# Fitting a nanobody to a strand and helix of an ApeI dehydratase-like protein

A helix glutamate is the most distinctive residue of this site, a negative charge set among aromatic side chains beside a strand with accessible backbone. The target is an ApeI dehydratase-like domain-containing protein from Cellvibrio, possibly just one domain of it. All structures and binding outcomes here are predicted rather than measured.

Target: MVANTPVEVARRPVLIDVKVAQGHVDAQLLVTPELAGFAGHFPDFPILPGVVQLDWAIHYAQEFLLLDEPVVRVERLKFTCPISPNTQLQLSLIYDAGRASVDFRFYRPIEGLKGEDGARELLFSQGRLIYPTESVRT

Starting nanobody: EVQLVESGGGVVQPGGSLRLSCVASRIIGKLKYMAWYRQTPGNQRDWLATIDSGSIAHYADSVKGRFTVSRDNAKNTVYLQMNSLRPEDTALYYCRDFSRNYWGQGTLVTVSS

Backbone model:
Amino acid sequence: MVANTPVEVARRPVLIDVKVAQGHVDAQLLVTPELAGFAGHFPDFPILPGVVQLDWAIHYAQEFLLLDEPVVRVERLKFTCPISPNTQLQLSLIYDAGRASVDFRFYRPIEGLKGEDGARELLFSQGRLIYPTESVRT
Amino acid sequence: EVQLVESGGGVVQPGGSLRLSCVASRIIGKLKYMAWYRQTPGNQRDWLATIDSGSIAHYADSVKGRFTVSRDNAKNTVYLQMNSLRPEDTALYYCRDFSRNYWGQGTLVTVSS
């Protein structure tokens, strides 16, 4: 018997792989149809809500860049292409300590098309997470 | 230095069960996202399951319903319970810490009559 906790279980995508190197994260995610973000959005055309994409970027920044402070604001937020169920999704996070920021990009690589304009990836969304700067406590 | 140590592999008959353990060194701190993979000779490592810091787990289709991942944060340990084992489950099993990209040495599981 399946229990009555579908929302909490299905809130995040499946993390399949991640590469972490000195302020850079590239995560391989699988967007499953059971995700709570698809419920009622939309029955005949499921699309991942933008607020859920933002939640994922913030979550993985906390997990893999160890940025535990709350995001102050989001800049340059753009949603370019809808994310649907069963999308094999990549997330790029790039930390800039000088700006106290993380640039995030949700994308899918397009293999075999290196060096061609716009052919290396399909961009779904992007933005910049702004974190508190170390304010002088004086 | 060894950061993750898998154990619990062995020889088992088809239909049997094994429980693998992955003990993390206290030096790596609290476990966050952890995963299990397996590898057969001549092939790349196959992803099996991922468990997050909140103990929510996801599985590859090939093992869903037969394998269960769990964690004991007090012991800095992640487990893989393997039930209804099949000959195709014979492999070297690895755990992985995603945060620092640490891999264990692997533990061998052999399913044969």

Numbering is sequential along each chain, with no antibody scheme. The target's strand runs from V14 to V20, and its helix carries H59, Y60, Q62, E63 and F64. Mutations are always in the binder, and each design is built on the working design, the best so far.

## The flanks of the site

H58D, in CDR2, is predicted to loosen the binder's hold. The histidine rests against target V14, whereas the aspartate variant has no dependable pose. A carboxylate may be a poor neighbor for that hydrophobic side chain.

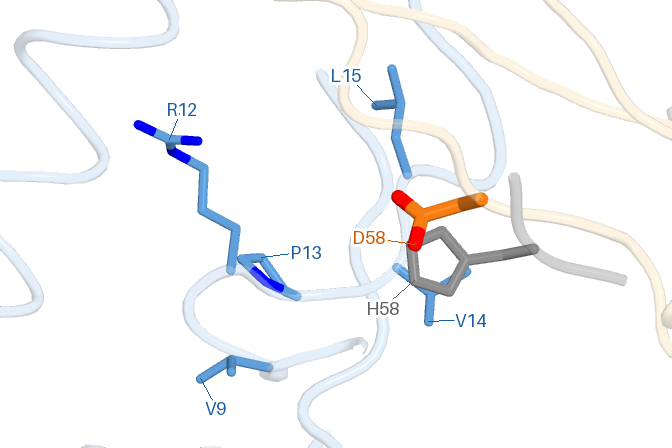
H58D near target V14 and L15, with the old side chain gray, the new one orange and target residues blue. The close-ups each come from a single predicted structure, whose polar contacts are dashed; the text follows the consensus of the predictions, so the two can differ.

The binder with K32R, in CDR1, should bind less avidly than the working design. The lysine lies against target E63, and arginine keeps its charge, yet no clear binding mode emerges. The contacts offer no explanation.

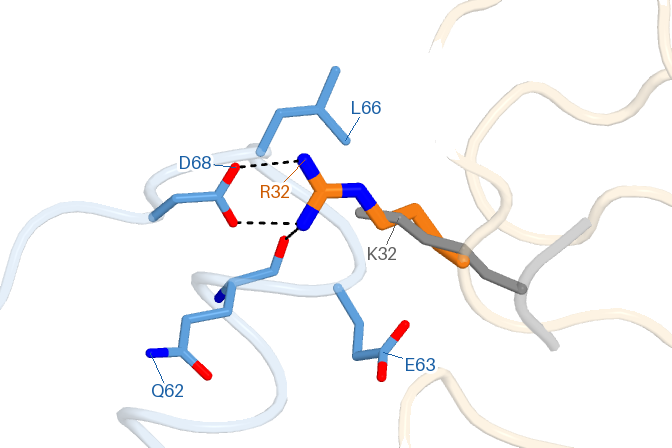
K32R near target Q62, E63, L66 and D68.

K32R together with H58N is a predicted loss for binding. The original residues touch target E63 and V14, but the variant cannot be placed reliably, so the asparagine's own effect is unknown. The starting sequence remains the working design.

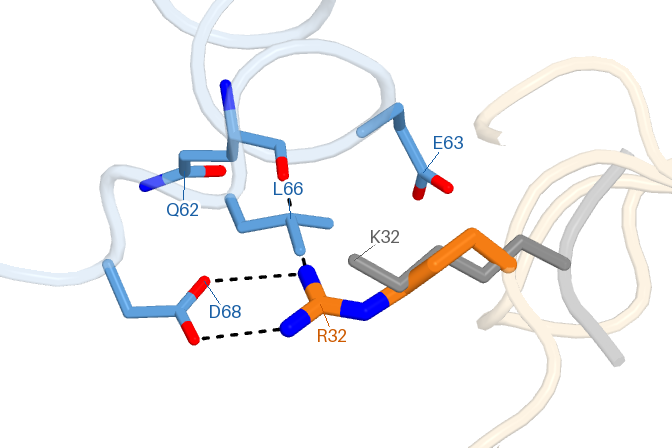
K32R from the paired mutation, with target Q62, E63, L66 and D68.

## CDR3 along the strand

F98L with N101Q is predicted to tighten the hold. Leucine keeps the phenylalanine's contacts with target L15, D17 and V18 but gives up I16 and F64. While N101 only grazes target V18, the longer glutamine hydrogen-bonds to its backbone and lies against K19 and V20. That extra reach plausibly helps, though neither mutation is isolated. Both carry forward.

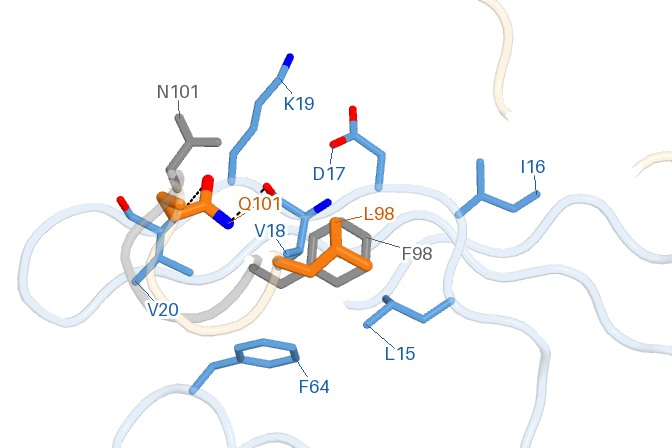
F98L and N101Q beside target L15 through V20 and F64.

With L98M, the binder should bind more avidly than the working design. Methionine touches the same target residues, L15, D17 and V18, so the contacts alone do not explain the gain. Its flexible, unbranched chain may fit the strand better. M98 is kept.

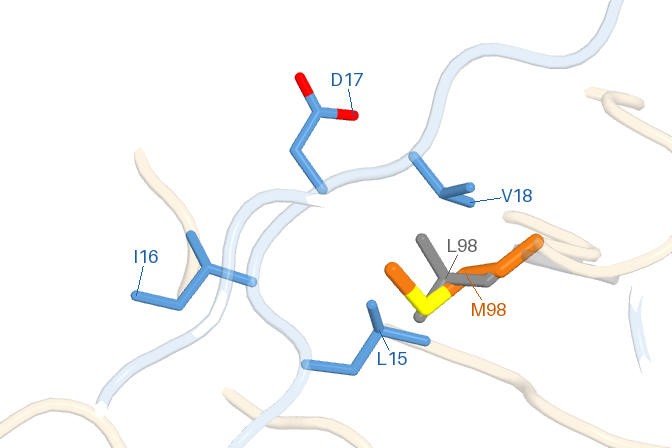
L98M against target L15, I16, D17 and V18.

## Helix face and strand backbone

Y33R with S99D is a large predicted loss for binding. Y33, in CDR1, covers target L15, E63 and F64 and hydrogen-bonds to H59. Arginine keeps L15 and forms a salt bridge to E63, but loses the rest. In CDR3, S99 trades a hydrogen bond to target E63 and contact with F64 for a negative charge close to E63, which is probably repulsive. Binder M98 also shifts from target V18 to I16, and Q101 loses its backbone bond.

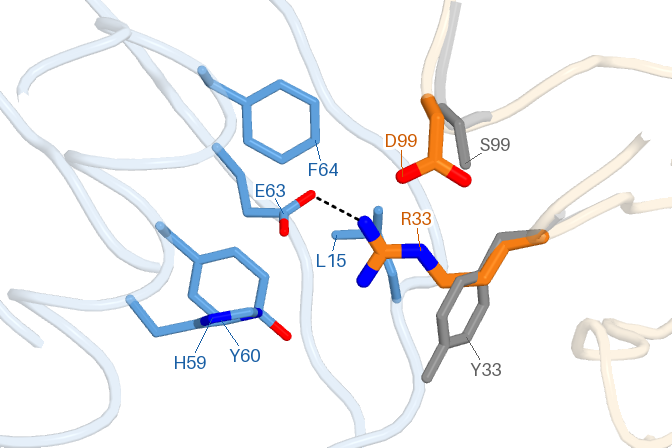
Y33R and S99D near target H59, E63 and F64, with the old binder laid onto the new pose.

T50F with M98Y leaves the modelled hold much looser. T50, in CDR2, hydrogen-bonds to the backbone of target L15, and M98 lies along the strand, while the variant has no trustworthy pose. Phenylalanine cannot make the threonine's side-chain hydrogen bond, and two new rings may crowd the strand.

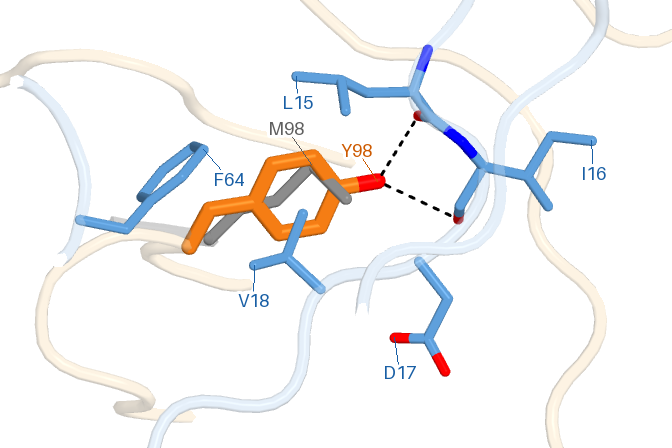
M98Y beside target L15 through V18 and F64.

The binder with Y33S and T50D should bind less avidly. Serine hydrogen-bonds to target E63 and touches F64, but drops the tyrosine's contacts with L15 and H59. Aspartate merely brushes target L15, losing the threonine's backbone bond. Binder K32 gains target L66 and a salt bridge to D68, and binder D52 bonds to target H59. However, framework Y37 and W47 let go of target I16, and M98 leaves D17. Gains around the helix apparently cannot pay for losses on the strand.

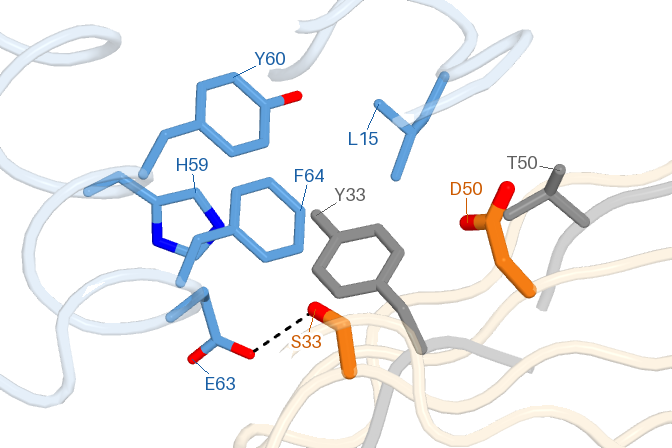
Y33S and T50D near target L15, H59, E63 and F64.

R96Q with M98F is a large computed loss for binding. R96, in CDR3, forms a salt bridge with target D17 and a hydrogen bond to the V18 backbone, with M98 packed alongside. The variant finds no convincing pose. Neutral glutamine cannot keep the salt bridge, a likely cost, though the ring at 98 may contribute.

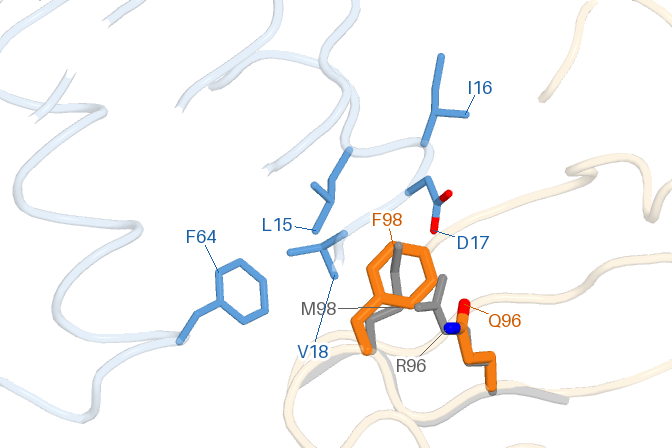
R96Q and M98F beside target L15 through V18 and F64, with the variant laid onto the earlier design's pose.

H58L with R96L is predicted to loosen the hold greatly, and the pose is again uncertain. Leucine might seem a reasonable replacement for histidine against target V14, but at 96 it offers neither a charge for target D17 nor a side-chain donor for V18. Both pairs that remove R96 fare very poorly, suggesting that it is an anchor.

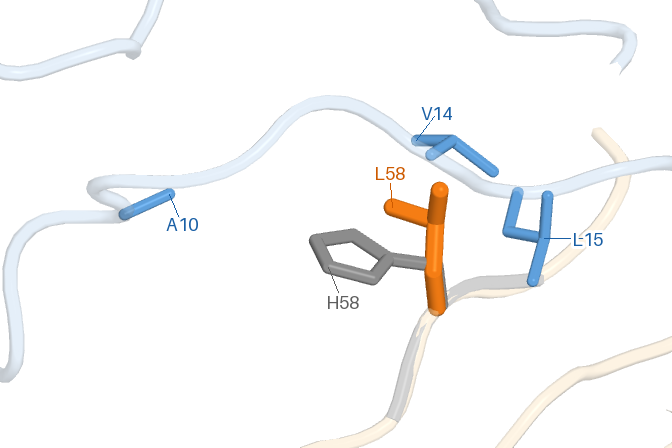
H58L near target A10, V14 and L15, with the variant laid onto the earlier design's pose.

With K32N and Q101I, the binder should bind far less avidly. Asparagine still touches and hydrogen-bonds to target E63, but lacks the lysine's complementary charge. Isoleucine loses the glutamine's bond to the target V18 backbone and its contact with K19, only skimming V20. Either change could be responsible, and binder Y33 gaining target Y60 does not compensate.

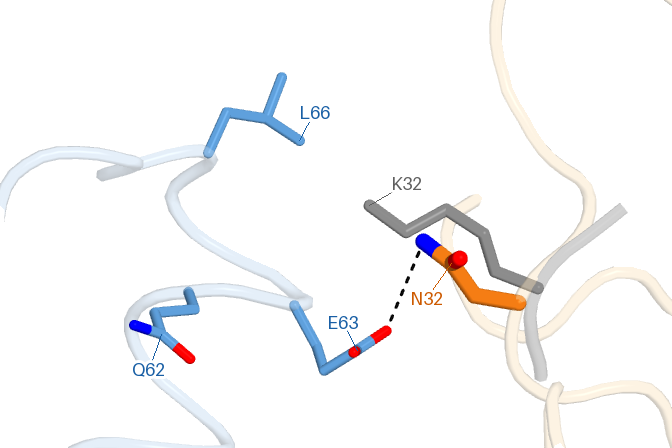
K32N near target Q62, E63 and L66.

## CDR loops around the helix and strand

K32R with S99R is a predicted gain for binding. K32 touches target E63 and bonds to its backbone, whereas R32 makes a salt bridge to E63 and bonds to the Q62 backbone. R99 gives up the serine's hydrogen bond to target E63 and lies across F64 and L66. Binder Y33 gains target Y60, and M98 gains F64. Long, positive side chains seem to suit this acidic, partly hydrophobic patch. K32R alone was unfavorable in the starting sequence, so its value may depend on S99R or the earlier CDR3 mutations. Both arginines carry forward.

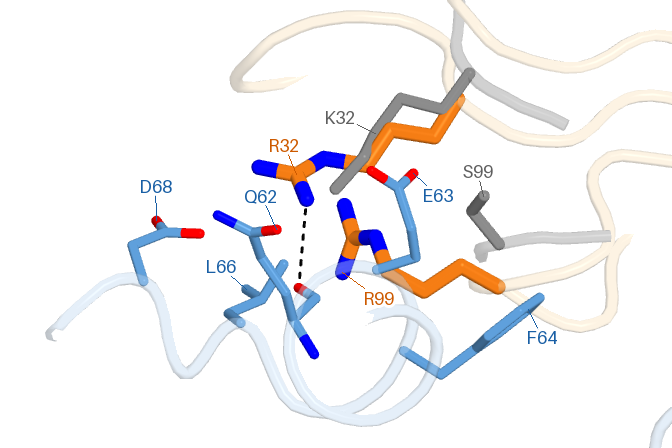
K32R and S99R around target Q62, E63, F64, L66 and D68.

G54D with H58N, both in CDR2, leaves the modelled hold tighter. Neither residue at 54 makes a lasting target contact, and N58 rests on target V14 as the histidine does, so the contacts do not reveal why. Both join the working design.

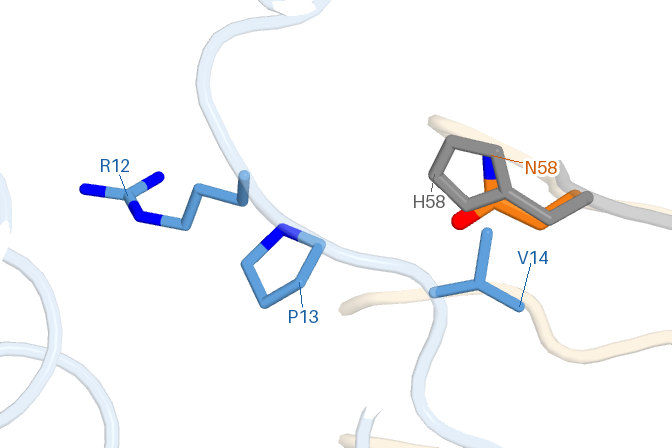
H58N near target R12, P13 and V14.

The binder with N58D and M98F should bind less avidly. Aspartate still touches target V14, and phenylalanine meets target L15, D17, V18 and F64 just as methionine does. The cause may be charge beside V14, consistent with H58D, or the fit of a rigid ring at 98.

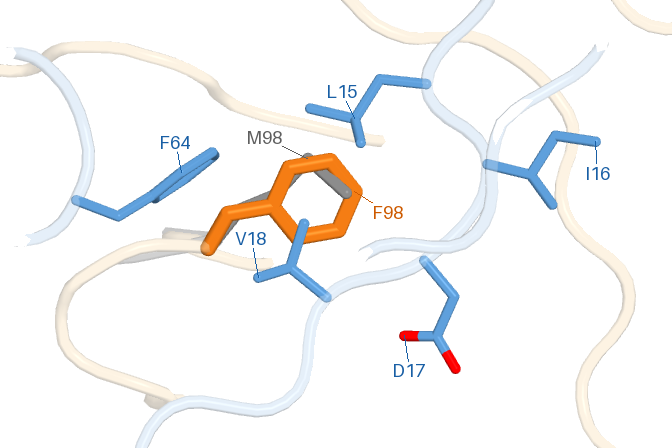
M98F against target L15 through V18 and F64.

Y33R on its own is a large predicted loss for binding. Arginine keeps contact with target L15 and F64 and the hydrogen bond to H59, but stops packing against H59, Y60 and E63. It forms a salt bridge with E63 while binder R32 loses its own, and M98 slips off target F64. The arginines may compete for one glutamate, and the tyrosine's broad ring appears hard to replace.

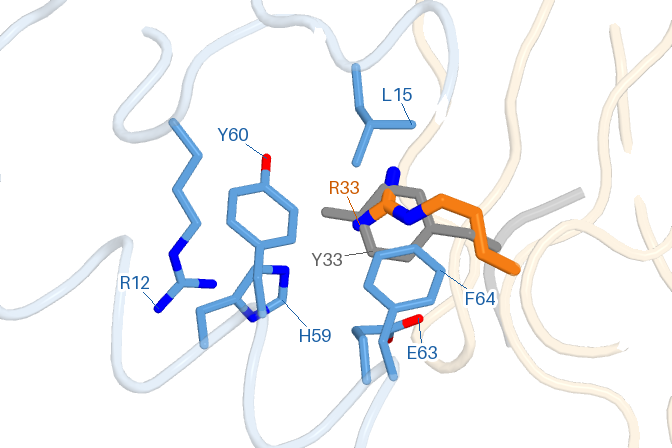
Y33R among target L15, H59, Y60, E63 and F64.

## What the target asks of a binder

The best design overall carries K32R, G54D, H58N, F98M, S99R and N101Q. It is predicted to bind far better than the start, with a confidently modelled interface.

Final sequence: EVQLVESGGGVVQPGGSLRLSCVASRIIGKLRYMAWYRQTPGNQRDWLATIDSDSIANYADSVKGRFTVSRDNAKNTVYLQMNSLRPEDTALYYCRDMRRQYWGQGTLVTVSS

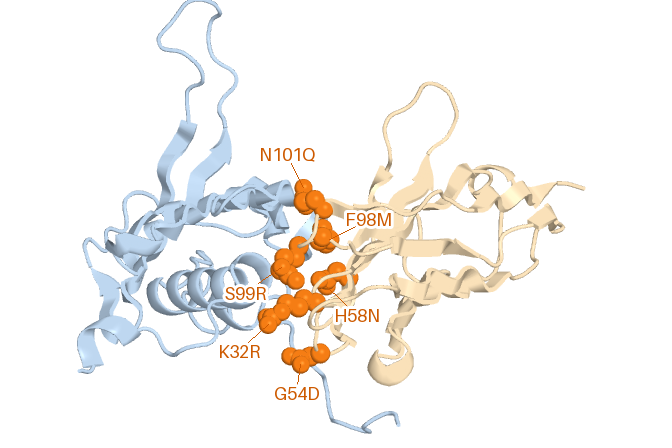
The whole final complex, with the target pale blue, the binder pale orange and side chains that differ from the start as orange spheres.

Along the strand, the predictions favor hydrogen bonds to the target backbone: binder T50 to L15, Y37 to I16, and R96 and Q101 to V18. They also favor a positive charge at 96 for target D17, a flexible hydrophobic methionine at 98, and W47 and a neutral, polar residue at 58 against target V14.

On the helix, they favor tyrosine at 33, spanning target L15, H59, Y60, E63 and F64. Long, positive side chains suit the neighboring positions: binder R32 pairs with target E63 and D68 in the final model, while R99 covers F64 and L66.

The predictions argue against arginine at 33 and aspartate at 58. With less certainty, because these mutations come in pairs, they also disfavor aspartate at 99, aromatic rings in place of M98, and losing the polar side chains of T50, R96 or Q101.